# Reading a minibinder interface on a DUF721 protein

The surface covered by this binder was mostly helical: a stretch of leucine, phenylalanine and methionine side chains, bordered by charged residues and a few strands. It belonged to a DUF721 domain-containing protein from Calditrichota, possibly a single domain of it.

Target sequence: MMARHRRTEKHIRDVLLGLFKQMGMKERFEENLSIAFWDVTVGKEIARHTEPYKVADGILFVRVDNDVWRTELTYMKNEILHKLNRKIGKKAITEIKFY

Starting binder, 77 residues: MRSNDTVYAKYRDNPRYRRHLEEVEARMARLVSASSPEEEARLEAETIAFIGGLKGVDREMREGIFLDAAIRVIRAA

The binder laid three helices against the target. Helices 1 and 2 gathered around target V15, L16 and L19, helix 3 ran past target F20, M25, F29 and A36, and an N-terminal loop reached the strands. Every structure and outcome here reflects how a prediction model saw the interface, and none was measured in a lab.

Each candidate carried substitutions in the binder and was compared with the reference, the best design up to that point. The starting binder was the first reference.

## 1. D5N/I71R/A77V

With D5N/I71R/A77V, computed binding went down. On helix 3, binder I71 had rested against target N32, I35 and A36, and arginine kept only the latter two. In the loop, N5 gave up target K54 and merely grazed E51 and P52, while V77 remained marginal. Binder R2 gained a salt bridge to target D39. A long, charged side chain may have suited position 71 poorly, but the substitutions were not separated.

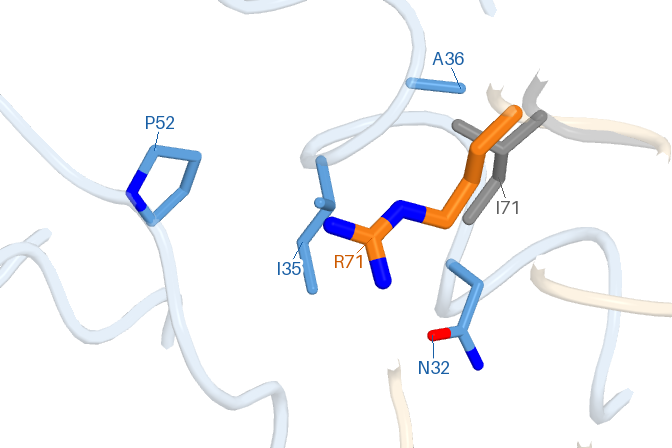
I71R beside target N32, I35 and A36, with the old side chain gray, the new one orange and target residues blue. The close-ups each come from a single predicted structure, whose polar contacts are dashed; a bond that most other predictions lack is treated as absent in the text.

## 2. R2V/V32M/E63I

Computed binding also fell for R2V/V32M/E63I. On helix 1, methionine preserved binder V32's packing against target I12, V15 and L16, but the backbone hydrogen bond to H11 disappeared. On helix 3, I63 touched target M25 and R28 yet could not reproduce the glutamate's salt bridge to R28. Position 2 had no stable contact either way. The lost polar interactions may have contributed, as may binder M28 losing target F20.

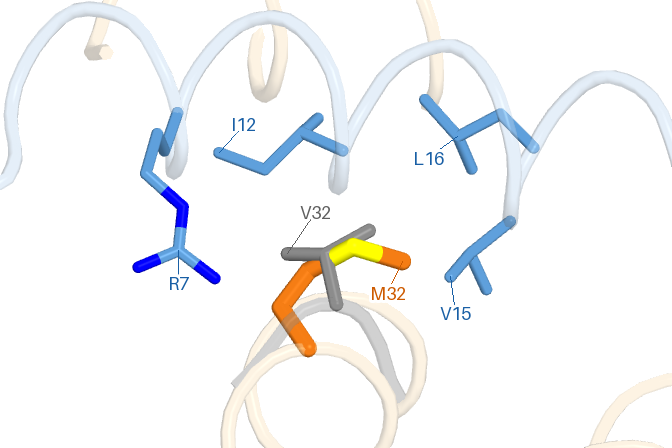
V32M with target R7, I12, V15 and L16.

## 3. T6L

T6L left computed binding essentially unchanged. The loop threonine had leaned on target K54, whereas leucine found no lasting partner, so that contact appeared dispensable. Binder E44 also stopped packing against target L19, and binder L67 against target F29. Individual contacts could evidently vanish without moving the outcome.

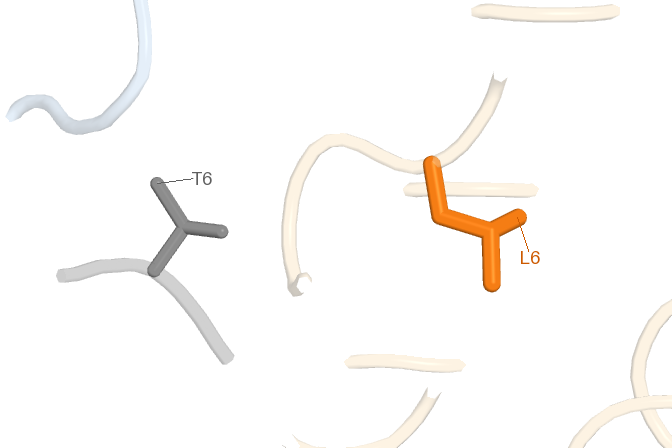
T6L, with the old binder laid onto the new pose and no target residue close enough to draw.

## 4. L67E

L67E sent computed binding down sharply. Binder L67, on helix 3, had nestled among target F20, M25, R28, F29 and N32. Glutamate gained a salt bridge to R28 and a hydrogen bond to N32 but lost F29. Elsewhere, binder A70 lost target F29 too, and binder M28 lost target F20.

Burying a carboxylate strips away the water that stabilizes it. Among these nonpolar neighbours, that cost probably outweighed the new polar interactions.

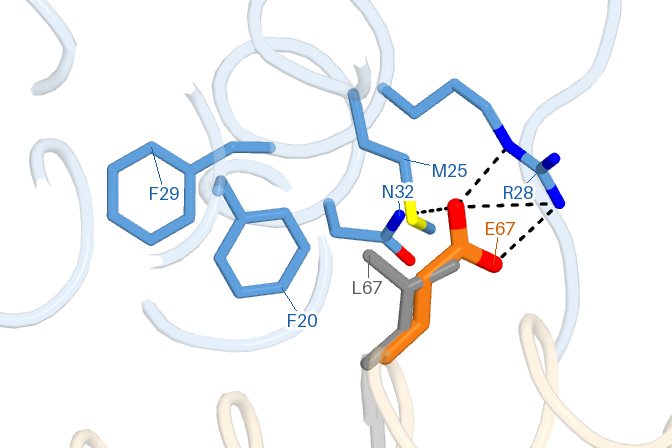
L67E among target F20, M25, R28, F29 and N32.

## 5. D5E/E63K/V73F

For D5E/E63K/V73F, computed binding held about level. Binder E5 left target K54 and approached the like-charged E51. Binder K63 still touched target M25, but the salt bridge to R28 gave way to neighbouring positive charges. Further along helix 3, F73 met target I12 where valine had met L16. Either these charge pairings mattered little or the phenylalanine compensated for them.

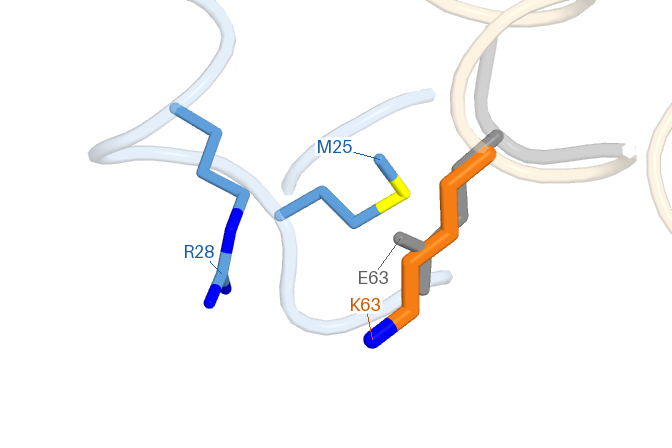
E63K next to target M25 and R28.

## 6. V7R/E63R/L67F

A large drop in computed binding followed V7R/E63R/L67F. Binder position 7 went from brushing target R28 to having no consistent contact, and R63 replaced the salt bridge to R28 with a like charge. Binder F67 retained the leucine's partners, but other pairs separated: binder M28 from target F20, A70 from target F29, and I71 from target N32.

Since a positive charge at 63 had been tolerated in candidate 5, crowding by the rigid phenyl ring was a plausible cause, though it was never tested alone.

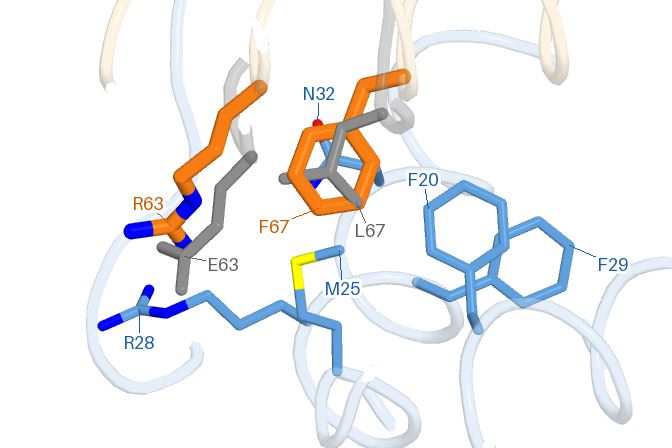
L67F and E63R with target F20, M25, R28, F29 and N32.

## 7. R2L/Y8V/L31F

R2L/Y8V/L31F made no clear difference to computed binding. Loop positions 2 and 8 made little or no contact before or after. On helix 1, F31 added target L16 to the leucine's partners, V15 and L19. Meanwhile, binder M28 and E44 lost target L19, and binder V32 lost target V15. The larger ring seemed to redistribute the packing without improving it.

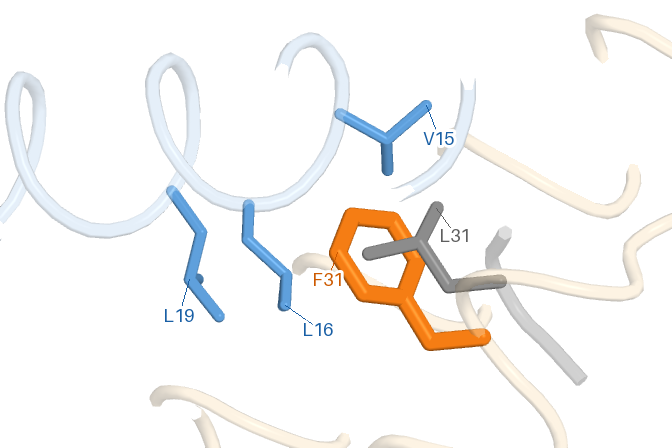
L31F against target V15, L16 and L19.

## 8. A77G

Computed binding stayed much the same with A77G. Both alanine and glycine at the binder's C-terminus only skimmed target I12, so the methyl group probably had little to offer. Farther away, binder V7 picked up target I35 and binder L67 lost target F29.

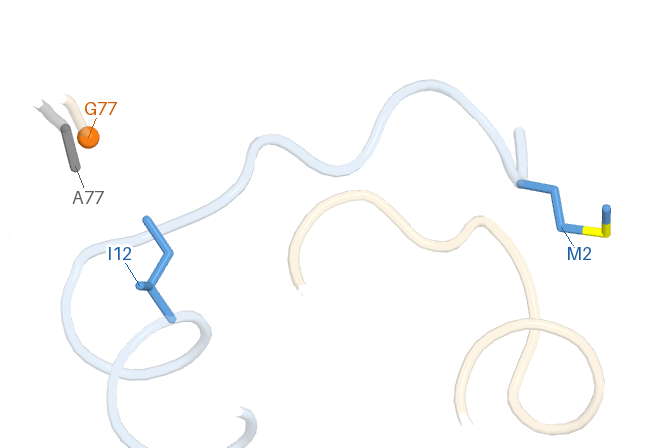
A77G near target M2 and I12.

## 9. E44Q

E44Q produced no appreciable shift in computed binding. Binder E44, on helix 2, had packed against target L19 and formed a hydrogen bond to its backbone. Glutamine, similar in shape but neutral, kept just the packing. Neither the charge nor the hydrogen bond appeared necessary.

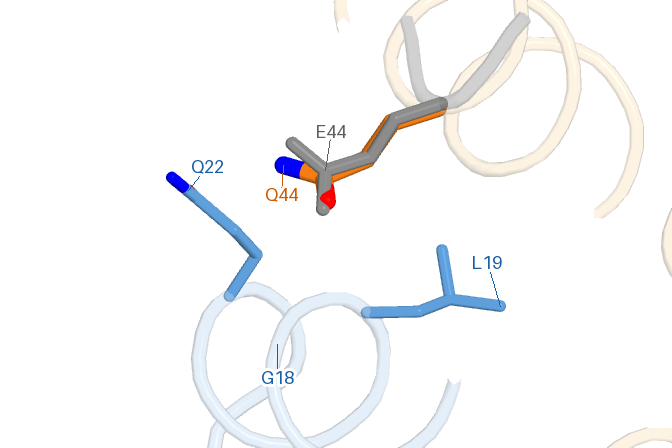
E44Q beside target G18, L19 and Q22.

## 10. V32I

After V32I, computed binding remained about where it was. Isoleucine, branched like valine and one carbon larger, kept the backbone hydrogen bond to target H11 and the packing against I12, V15 and L16. It reached no new partner, and a few other contacts faded, including binder E40 with target V15. The site apparently had room for the extra carbon but no use for it.

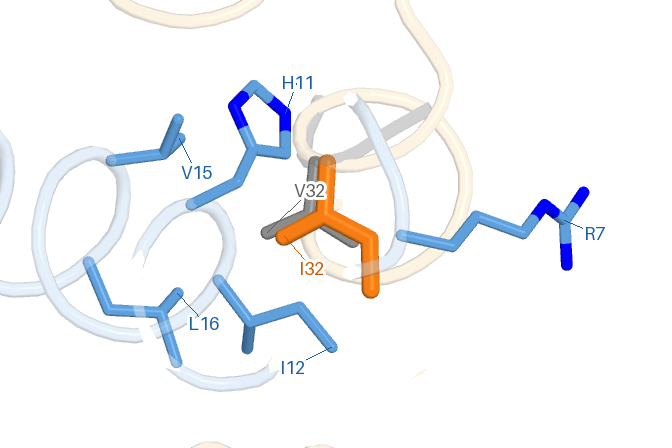
V32I with target H11, I12, V15 and L16.

## 11. I71V

Computed binding went up with I71V, which became the reference. Valine stayed against target N32 and A36 and released I35, while binder E63 added packing against target R28. The shorter side chain may have let helix 3 settle more comfortably against the target. That would also fit the decline when arginine stood here in candidate 1, although the contacts alone did not explain the gain.

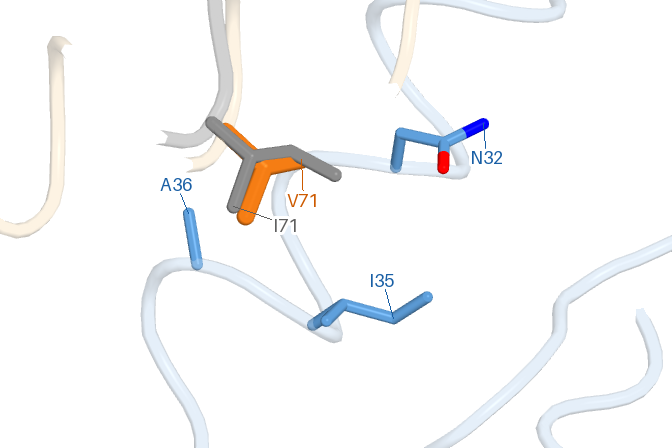
I71V facing target N32, I35 and A36.

## 12. S3R/E44Q/F66L

Added to I71V, S3R/E44Q/F66L raised computed binding, and this candidate became the reference. Binder S3 had lacked a stable partner, but arginine formed a salt bridge to target D39 and a hydrogen bond to the backbone of A47. Nearby, binder M1 gained target R63 and D65. Binder Q44 packed against target L19 as glutamate had.

On helix 3, L66 kept target F20, M23 and M25 but gave up the phenylalanine's contact with L19, and binder I51 now reached target M23. E44Q had been neutral alone, so a better anchored loop or a closer fit around M23 seemed likelier explanations. Neither was isolated.

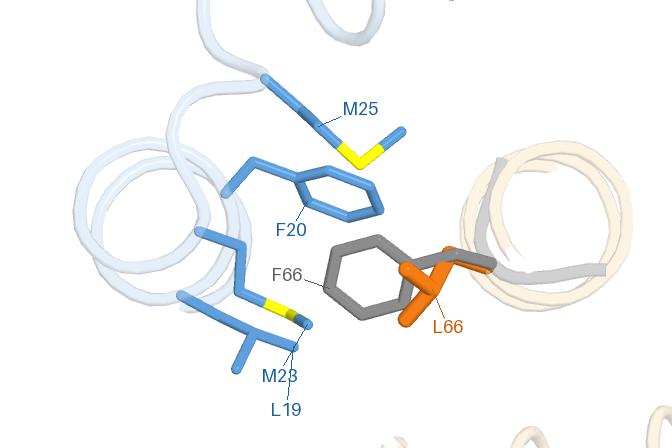
F66L with target L19, F20, M23 and M25.

## 13. N4R/R62M/L66M

N4R/R62M/L66M kept computed binding roughly level. Binder position 4 lost its backbone hydrogen bond to target E51, and binder R3 lost its salt bridge to target D39. On helix 3, M66 matched the leucine's contacts, and M62 touched target M23 where arginine had no steady partner, though binder I51 lost M23. The new packing may have offset the losses, or the loop's polar contacts may have counted for little.

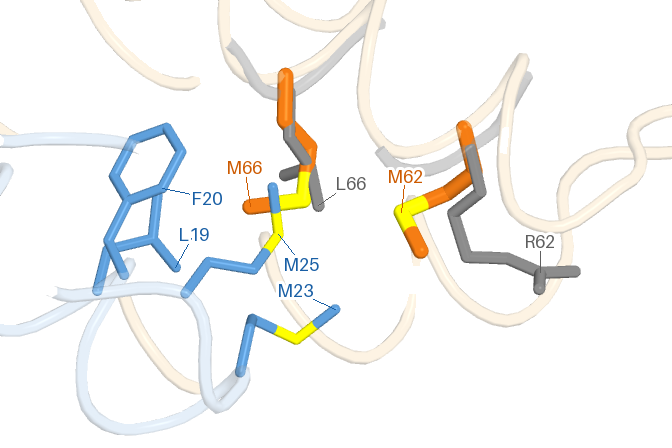
L66M and R62M near target F20, M23 and M25.

## 14. I48E/I51L/L66M

There was little movement in computed binding with I48E/I51L/L66M. On helix 2, E48 retained target Q22 and M23 but lost L19, and L51 took over the isoleucine's contact with target M23. Binder M66 again covered target F20, M23 and M25, and binder Y8 gained a hydrogen bond to target N32. Glutamate was tolerated in this combination, perhaps because position 48 was more open to water than 67.

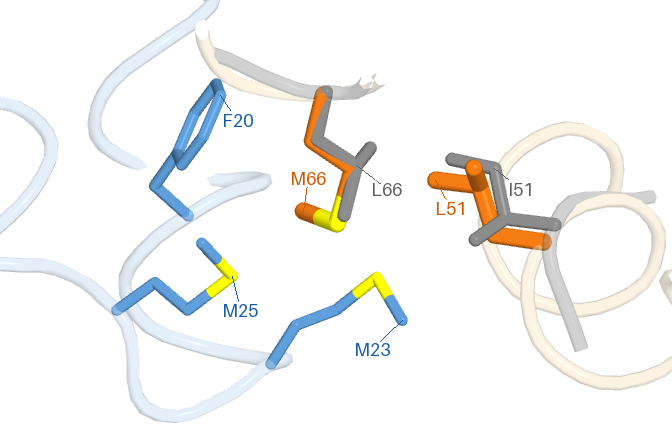
L66M and I51L around target F20, M23 and M25.

## 15. V32Y

V32Y neither raised nor lowered computed binding noticeably. Tyrosine kept the backbone hydrogen bond to target H11 and the packing against I12 and V15, but lost L16. Elsewhere, binder I74 gained target F37, binder Q44 bonded to the backbone of target L19, and binder M28 lost L19. Tolerance of so large a ring suggested that size alone did not account for the decline in candidate 2, which had methionine here.

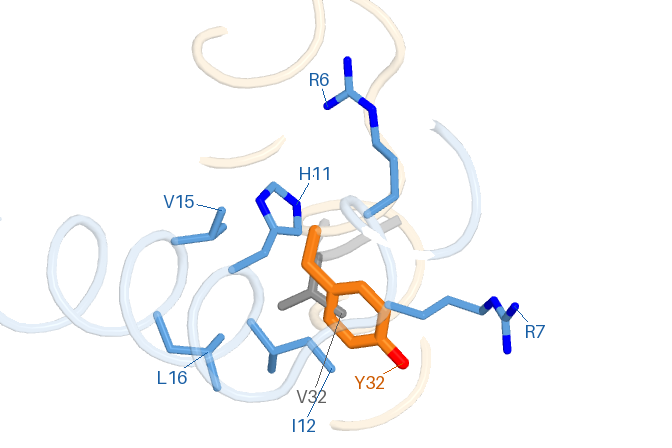
V32Y beside target H11, I12, V15 and L16.

## 16. R2K

With R2K, computed binding was about the same. Arginine and lysine each made only glancing contact with target E51, and the loop kept its positive charge, so little changed chemically. Binder M1 gained target H49, while binder V71 lost target N32.

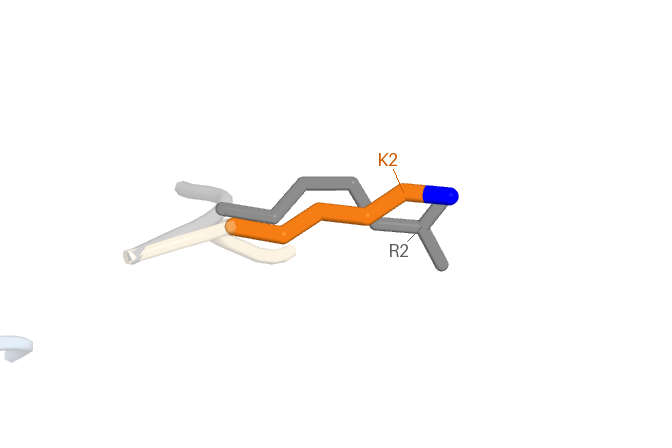
R2K, with no target residue close enough to draw.

## What the target wanted from a binder

Candidate 12 was the best design overall, carrying S3R/E44Q/F66L/I71V. Its computed binding was above that of the starting binder, and its interface was predicted with confidence.

Final binder: MRRNDTVYAKYRDNPRYRRHLEEVEARMARLVSASSPEEEARLQAETIAFIGGLKGVDREMREGILLDAAVRVIRAA

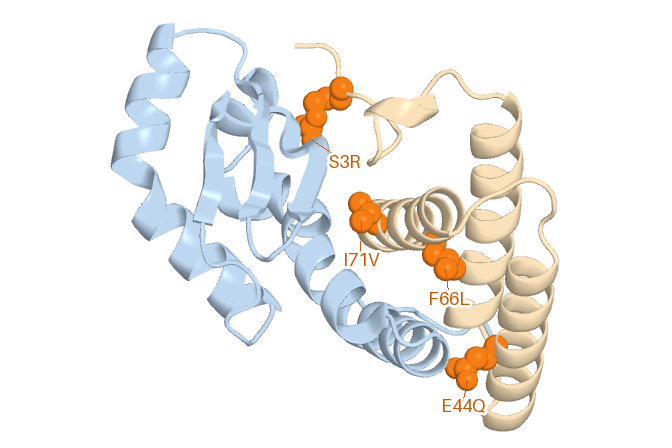
The whole final complex, with the target pale blue, the binder pale orange and side chains that differ from the start as orange spheres.

The predictions favored a continuous nonpolar face. Binder M28, L31, V32, T47 and I48 covered the patch around target V15, L16 and L19, while binder L66, L67, A70 and I74 covered target F20, M23, M25 and F29. Several of these positions were never varied, so their importance was inferred from contacts alone.

Fit appeared most demanding on helix 3. The predictions favored leucine at binder position 67 and a small valine at 71, opposite target N32 and A36. Leucine or methionine served at 66, and positions 31 and 32 accepted aromatic rings without benefit.

At the margins, the best design paired binder R3 with target D39 and binder E63 with target R28, although each salt bridge was lost in some candidate without a net cost. Above all, the predictions argued against glutamate at 67, even with polar partners available. With less certainty, they also disfavored phenylalanine there and arginine at 71.